The binder covers a mostly helical face of YdaS, the antitoxin of the YdaST toxin-antitoxin system from Burkholderiaceae. This surface mixes hydrophobic patches with charged side chains and takes in several loops. The binder is a 65-residue miniprotein of two helices.

Target sequence: MDIWEIRLANMRLLAQKAGSGAALARKLEMAYPLLQNYIGKNPTKKLGDVPVHRAEDAFELPRGWMDRLHGTEEKAPAPDSSIWPFAVERRRFDALPPQEQERIGRFVKDTVETWEATQARDARKAG

Starting binder: SRKEELREEMREAMRKMERLLEKIREVAEEGDSEENRREIRMDWSGFFINAEAFYRAMRELERLS

Modelled complex:
Amino acid sequence: MDIWEIRLANMRLLAQKAGSGAALARKLEMAYPLLQNYIGKNPTKKLGDVPVHRAEDAFELPRGWMDRLHGTEEKAPAPDSSIWPFAVERRRFDALPPQEQERIGRFVKDTVETWEATQARDARKAG
Amino acid sequence: SRKEELREEMREAMRKMERLLEKIREVAEEGDSEENRREIRMDWSGFFINAEAFYRAMRELERLS
Repeated sequence: MDIWEIRLANMRLLAQKAGSGAALARKLEMAYPLLQNYIGKNPTKKLGDVPVHRAEDAFELPRGWMDRLHGTEEKAPAPDSSIWPFAVERRRFDALPPQEQERIGRFVKDTVETWEATQARDARKAG
Repeated sequence: SRKEELREEMREAMRKMERLLEKIREVAEEGDSEENRREIRMDWSGFFINAEAFYRAMRELERLS
């Protein structure tokens, strides 16, 4: 697949995750007719860097995420298999009240920050 | 250097994960609605995408050590 086909597939995947093309347009702060020119049934515009970076920013995705194929072999945006590290099923996690999901998120944040600080300290000792 | 590029990738992934947790907190404070649950699900998906980017960079950094 070329880069344009990859970007199109990924933007359509984001529309699916947002619930609709209209919801994606709102998330991107883009007029829905303009978005349809990129990802509609018969696209008339290619997804250049501007709309792609806008999507990466709006969803807080890593730089370059839109340029790699997802949703077939990589399964990145909805990791219901390879990168779900918890013993509880994703469906059961998603059913938690929002406040409980937020509380879990704070714990994960603290853990990652602690680990990264340890790595930075060890790198200084090595150098 | 490649090691410093990997460290920067890890820092960026962590920063994005922090922003996503803050978005989840803000949406949770708005209340429990279908629209808010959908937003939170999207934010969690983004969080784990960045966690994968962080993990991939960390593993590669360890190989170079």

Every structure and every effect on binding here is computed, not measured. Each candidate is made by mutating the best design so far and is compared with it. Mutations are always in the binder.

## Candidate 1: position 11

With lysine in place of Arg11, predicted binding is unchanged. Neither side chain keeps a steady contact with the target, and both carry the same charge, so little effect is expected. The starting design stays.

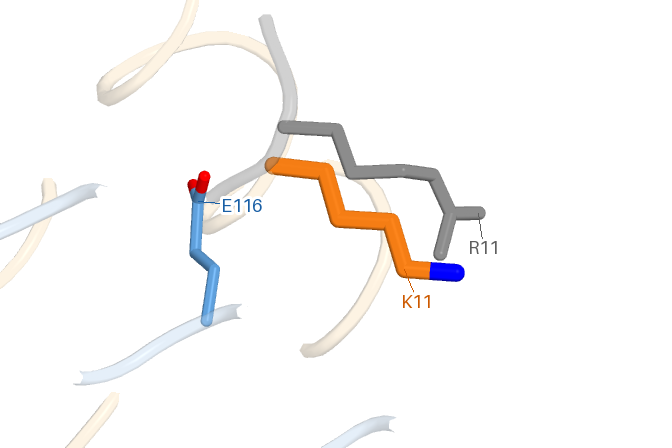
Lysine (orange) in place of Arg11 (gray), with target Glu116 (blue). These views use one predicted model apiece and draw its polar contacts as dashes; the text goes by what most predictions agree on, which may be fewer bonds.

## Candidate 2: position 38

Glutamine in place of Arg38 is predicted to diminish binding. The arginine, on the second helix, lies against target Gly19; with glutamine, the binder cannot be placed confidently. Arginine's length or charge may matter at this helix end, but there are no reliable new contacts to compare. The mutation is dropped.

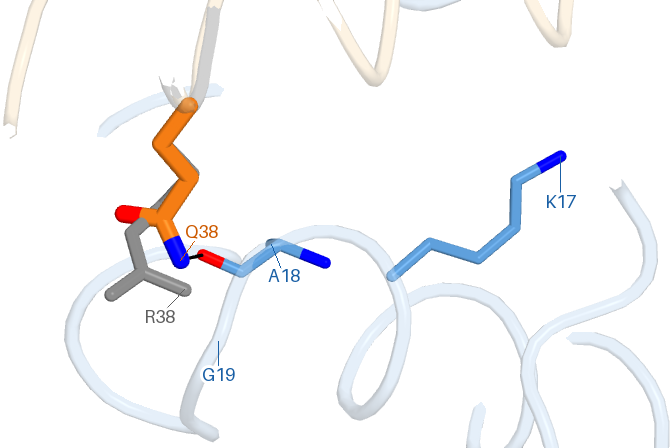
Glutamine in place of Arg38, with target Lys17, Ala18 and Gly19.

## Candidate 3: position 46

With phenylalanine in place of Gly46, predicted binding is greatly improved. Glycine only grazes target Phe59 and Leu61, whereas the ring packs against both and reaches target Leu14 and Lys17. Binder Met42 also gains contact with Phe59. The likely reason is that the ring fills a hydrophobic space left empty by glycine, which has no side chain. This becomes the best design so far.

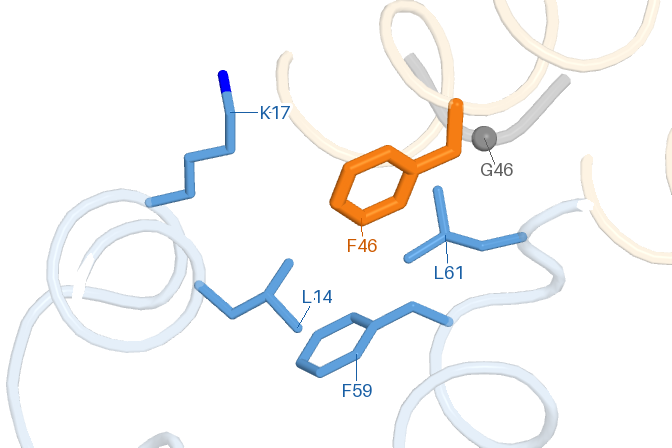
Phenylalanine in place of Gly46, with target Leu14, Lys17, Phe59 and Leu61.

## Candidate 4: positions 38 and 52

Glycine in place of Arg38 and methionine in place of Glu52 are predicted to diminish binding greatly. The arginine rests on target Ala18 and Gly19, while the glutamate brushes the target loop from Ser81 to Ile83. As in candidate 2, no reliable arrangement of the complex emerges. That casts suspicion on losing Arg38, although methionine may contribute. Neither is kept.

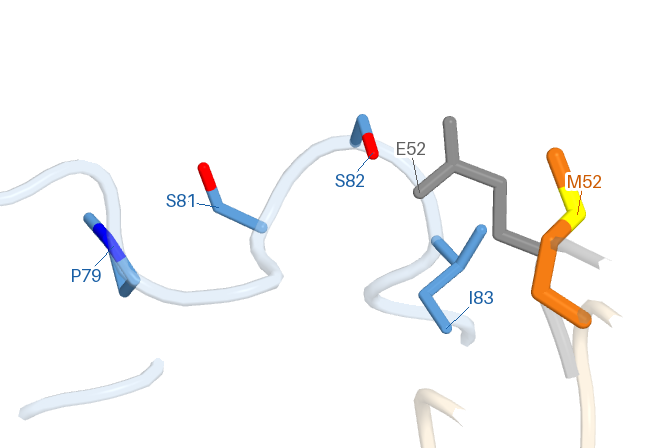
Methionine in place of Glu52, with target Pro79, Ser81, Ser82 and Ile83.

## Candidate 5: position 37

Tyrosine in place of Arg37 reduces predicted binding. Arginine lightly touches target Ala95 and Leu96, and tyrosine finds no steady partner. Binder Ile40 also loses target Pro98, and binder Phe48 loses target Pro85, suggesting a subtle change in how the second helix sits. Arg37 stays.

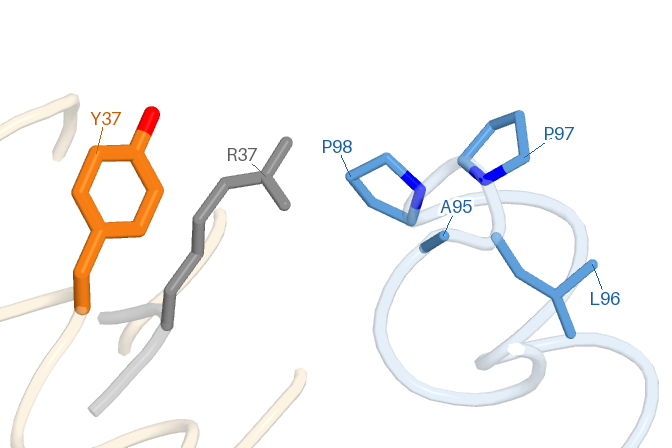
Tyrosine in place of Arg37, with target Ala95, Leu96, Pro97 and Pro98.

## Candidate 6: positions 14 and 58

Proline in place of Met14 and lysine in place of Met58 are predicted to boost binding. The contacts do not explain this: position 14 gives up target Val112, binder Phe47 loses target Val108, and position 58 has no steady contact before or after. Proline usually disturbs helices, so this is no general recipe. Both mutations are carried forward.

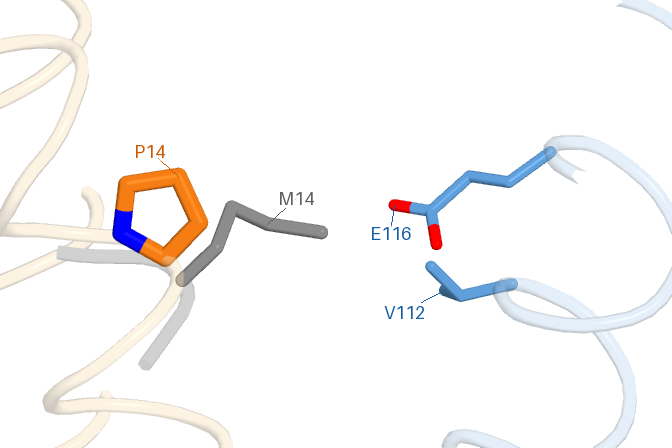
Proline in place of Met14, with target Val112 and Glu116.

## Candidate 7: positions 20 and 51

With tyrosine in place of Leu20 and tyrosine in place of Ala51, predicted binding is greatly reduced. Tyr20 keeps leucine's contact with target Glu60 and adds a hydrogen bond to the backbone of target Phe59. Tyr51 reaches target Pro85, Val108 and Val112, where alanine has no steady contact.

However, the binder shifts: its Arg38 leaves target Ala18 and Gly19, and its Lys23 loses a hydrogen bond to the backbone of target Ala58. The added bulk may cost more in overall fit than it gains locally. Both are discarded.

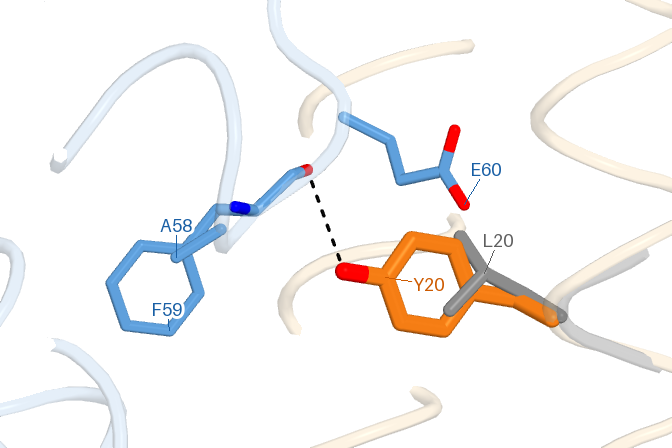
Tyrosine in place of Leu20, with target Ala58, Phe59 and Glu60, the old binder superimposed on the new pose.

## Candidate 8: positions 42 and 51

Aspartate in place of Met42, together with tyrosine in place of Ala51, is predicted to diminish binding. Position 42 trades packing on target Lys17 and Phe59 for a salt bridge to Lys17. Tyr51 makes the same contacts as before, and again the binder shifts and its Arg38 loses its partners. The shared tyrosine is a suspect, though its effect is not isolated. Neither mutation is retained.

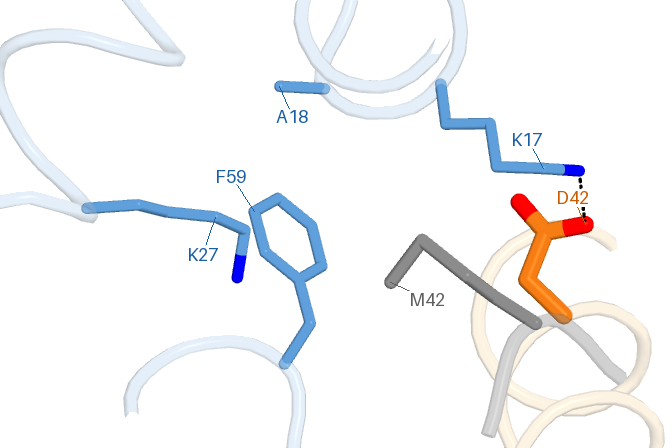
Aspartate in place of Met42, with target Lys17, Ala18, Lys27 and Phe59.

## Candidate 9: positions 28 and 40

Asparagine in place of Ala28 and tyrosine in place of Ile40 leave predicted binding unchanged. Both positions still touch target Pro98, and tyrosine adds packing and a hydrogen bond with target Gln101. Binder Phe46 loses target Leu14, which may offset the gain. The pair is set aside.

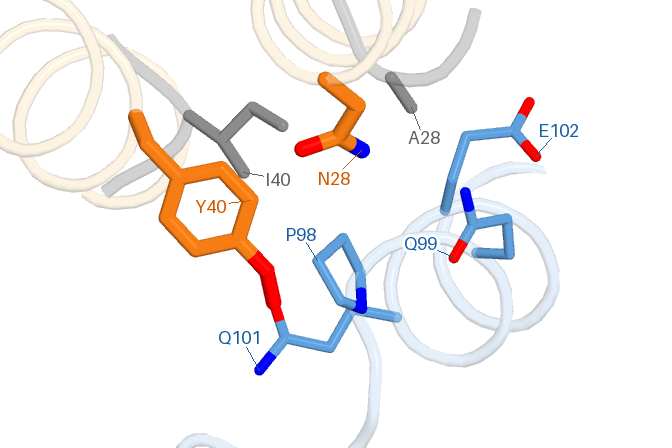
Tyrosine in place of Ile40 and asparagine in place of Ala28, with target Pro98, Gln101 and Glu102.

## Candidate 10: positions 19 and 46

With isoleucine in place of Arg19 and leucine in place of Phe46, predicted binding is sharply reduced. Isoleucine touches target Glu60 but cannot keep arginine's salt bridge. Leucine retains target Phe59 and Leu61 but no longer reaches target Leu14 or Lys17, and the binder shifts. Either loss could be responsible, and both mutations are dropped.

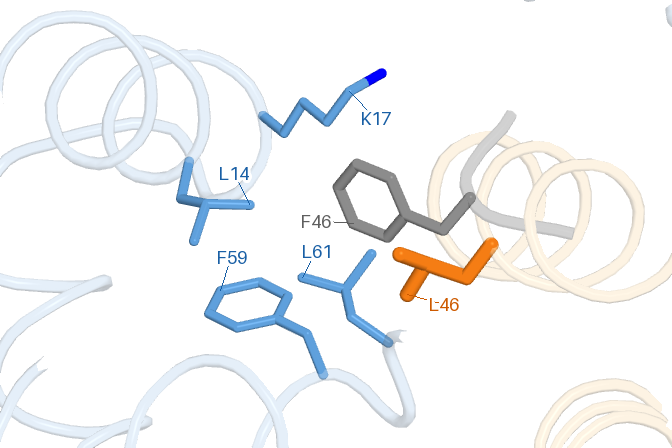
Leucine in place of Phe46, with target Leu14, Lys17, Phe59 and Leu61.

## Candidate 11: positions 46 and 51

Proline in place of Phe46 and leucine in place of Ala51 are predicted to diminish binding. Position 46 again keeps only target Phe59 and Leu61, while Leu51 merely skims target Val108 and Val112. Binder Lys23 and Arg38 lose contacts too. This fits a preference for a large ring at 46, though leucine may share the responsibility. Neither is kept.

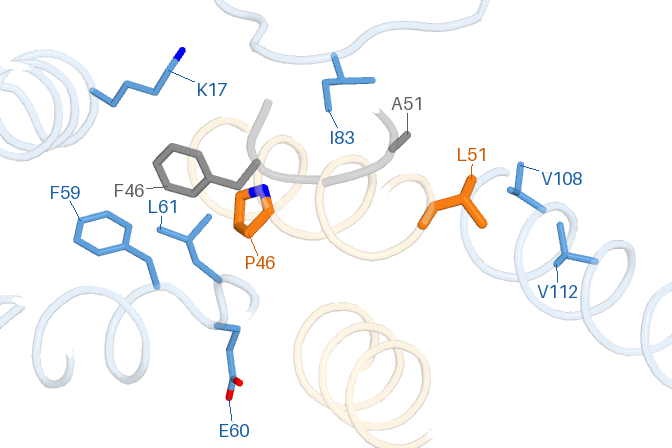
Proline in place of Phe46 and leucine in place of Ala51, with target Lys17, Phe59, Leu61, Val108 and Val112.

## Candidate 12: positions 37 and 39

With threonine in place of Arg37 and leucine in place of Glu39, predicted binding is reduced. Arginine's light contact with the target from Asp94 to Pro98 disappears, as does glutamate's salt bridge to target Lys27. The binder shifts, and neither new residue finds a steady partner. Long charged side chains may suit these edges better, and the originals stay.

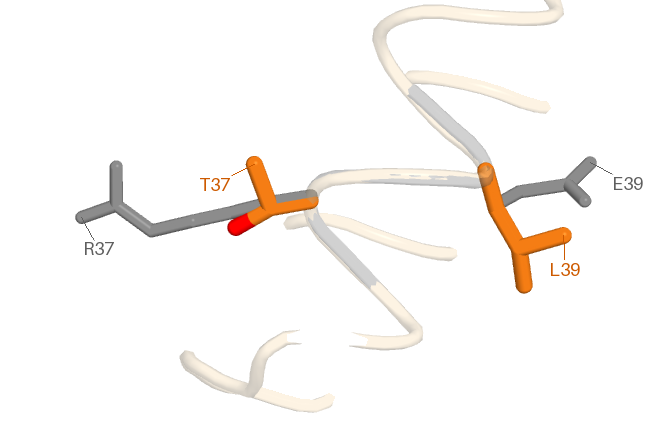
Threonine in place of Arg37 and leucine in place of Glu39, the old binder superimposed on the new pose, with no target residue near enough to show.

## Candidate 13: position 52

Lysine in place of Glu52 leaves predicted binding essentially unchanged. Glutamate rests against target Ser81, while lysine only grazes Ser81 and Ser82. Tolerance of a charge reversal suggests that charge alone matters little beside this loop. The mutation is not adopted.

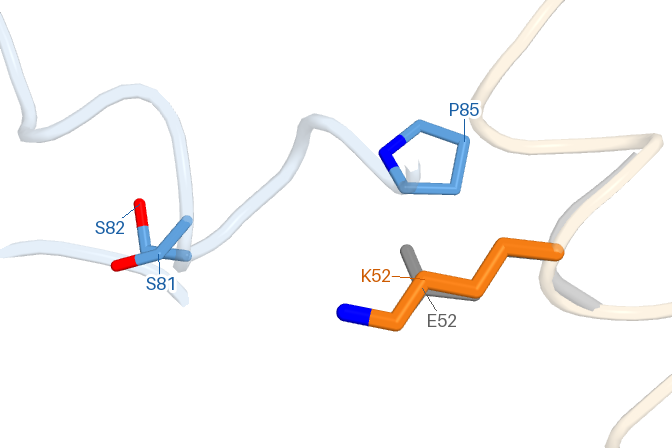
Lysine in place of Glu52, with target Ser81, Ser82 and Pro85, the old binder superimposed on the new pose.

## Candidate 14: positions 23 and 48

Asparagine in place of Lys23 and tyrosine in place of Phe48 are predicted to diminish binding. The shorter asparagine loses the hydrogen bond to the backbone of target Ala58. Phenylalanine packs on target Trp84, Pro85 and Phe86, but tyrosine keeps only Trp84, perhaps because its hydroxyl suits this nonpolar patch poorly. The two effects cannot be separated, and both mutations are dropped.

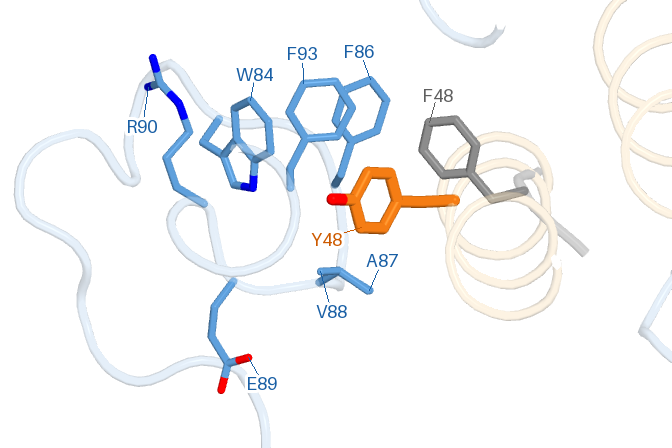
Tyrosine in place of Phe48, with target Trp84, Phe86, Arg90 and Phe93.

## Candidate 15: positions 25 and 52

With phenylalanine in place of Arg25 and glycine in place of Glu52, predicted binding is unchanged. The ring keeps arginine's contact with target Glu102 and adds target Gly105 and Arg106. Glycine gives up target Ser81 and just brushes Ile83. The changes may cancel, or both may matter little. Neither is carried forward.

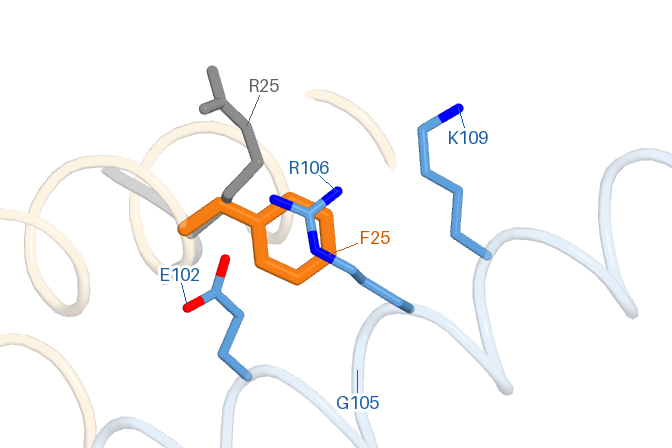
Phenylalanine in place of Arg25, with target Glu102, Gly105, Arg106 and Lys109.

## Candidate 16: positions 45 and 52

With glutamate in place of Ser45 and arginine in place of Glu52, predicted binding is improved. Position 45 exchanges a hydrogen bond to target Arg90 for a salt bridge to target Lys17. Position 52 moves from target Ser81 to pack on Ser82 and Ile83, and hydrogen-bonds to the Ser82 backbone. Since lysine there makes no difference, any benefit from arginine probably involves its hydrogen-bonding reach more than its charge. Either mutation could supply the gain, and both enter the best design so far.

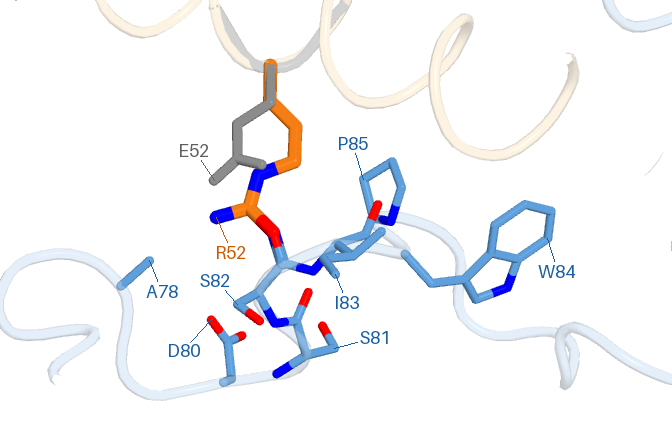
Arginine in place of Glu52, with target Ser81, Ser82, Ile83 and Trp84, the old binder superimposed on the new pose.

## Candidate 17: positions 28 and 49

Arginine in place of Ala28 and threonine in place of Ile49 leave predicted binding about the same. Arginine reaches target Pro98, which alanine no longer steadily touches. The smaller, more polar threonine keeps target Pro62 but loses Leu61. Gain and loss may balance, and the pair is set aside.

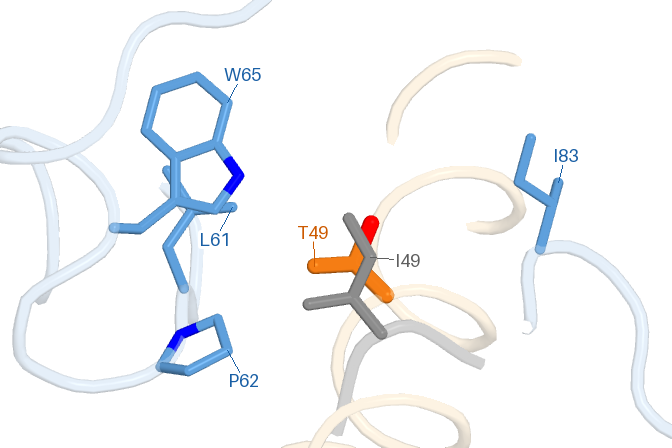
Threonine in place of Ile49, with target Leu61, Pro62, Trp65 and Ile83.

## Candidate 18: positions 15 and 56

With glutamate in place of Arg15 and glutamate in place of Arg56, predicted binding is unchanged. Position 15 has no steady contact either way. The mutation at 56 removes a positive charge near target Arg68 but forms no salt bridge, and binder Glu18 now lies near the similarly charged target Glu113. Neither mutation is kept.

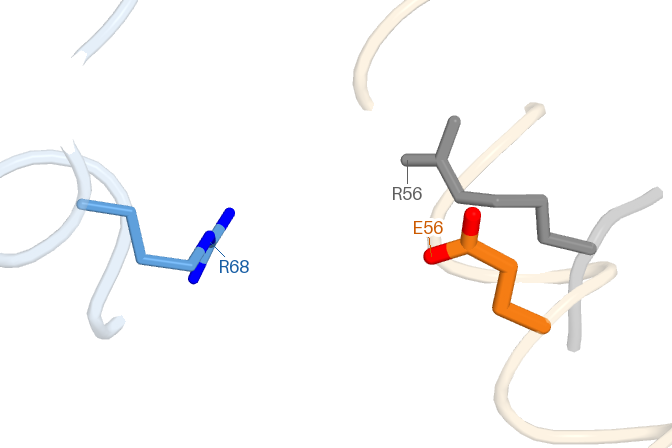
Glutamate in place of Arg56, with target Arg68.

## What this target wants from a binder

The best design overall is candidate 16, with greatly improved predicted binding over the start and a confidently modelled interface. It carries Pro14, Glu45, Phe46, Arg52 and Lys58.

Final binder: SRKEELREEMREAPRKMERLLEKIREVAEEGDSEENRREIRMDWEFFFINARAFYRAKRELERLS

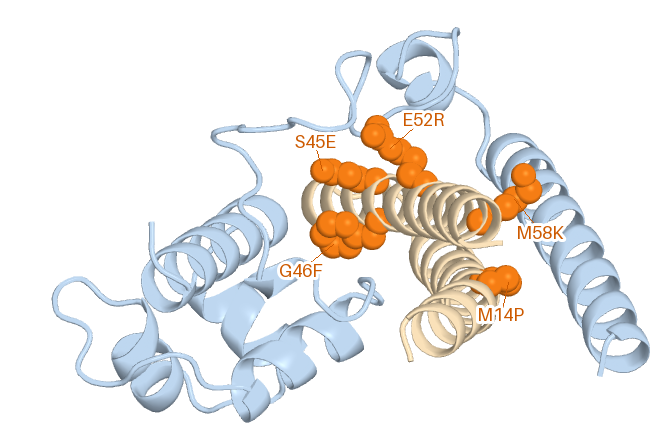
The final complex, with the target pale blue, the binder pale orange and side chains that differ from the start as orange spheres.

The predictions most clearly favor a large aromatic side chain at binder position 46, against target Leu14, Lys17, Phe59 and Leu61. Phenylalanine there is the only gain traced to a single mutation. Binder Phe48 meets another nonpolar patch, at target Trp84, Phe86 and Phe93. Binder Trp44 and Phe54 also pack on the target, though neither is varied.

Around this core, the predictions favor long polar side chains. Binder Arg38 lies over target Ala18 and Gly19, and Arg37 also appears worth keeping. Evidence from paired mutations supports salt bridges from binder Arg19, Glu39 and Glu45 to target Glu60, Lys27 and Lys17, respectively. It likewise supports hydrogen bonds from binder Lys23 and Arg52 to the target backbone. The benefit of Pro14 with Lys58 remains unexplained.

The predictions disfavor replacing Arg37 or Arg38 and, less certainly, shrinking Phe46, adding a hydroxyl to Phe48 or enlarging Ala51. New contacts tend not to help when they displace the binder from those it already makes.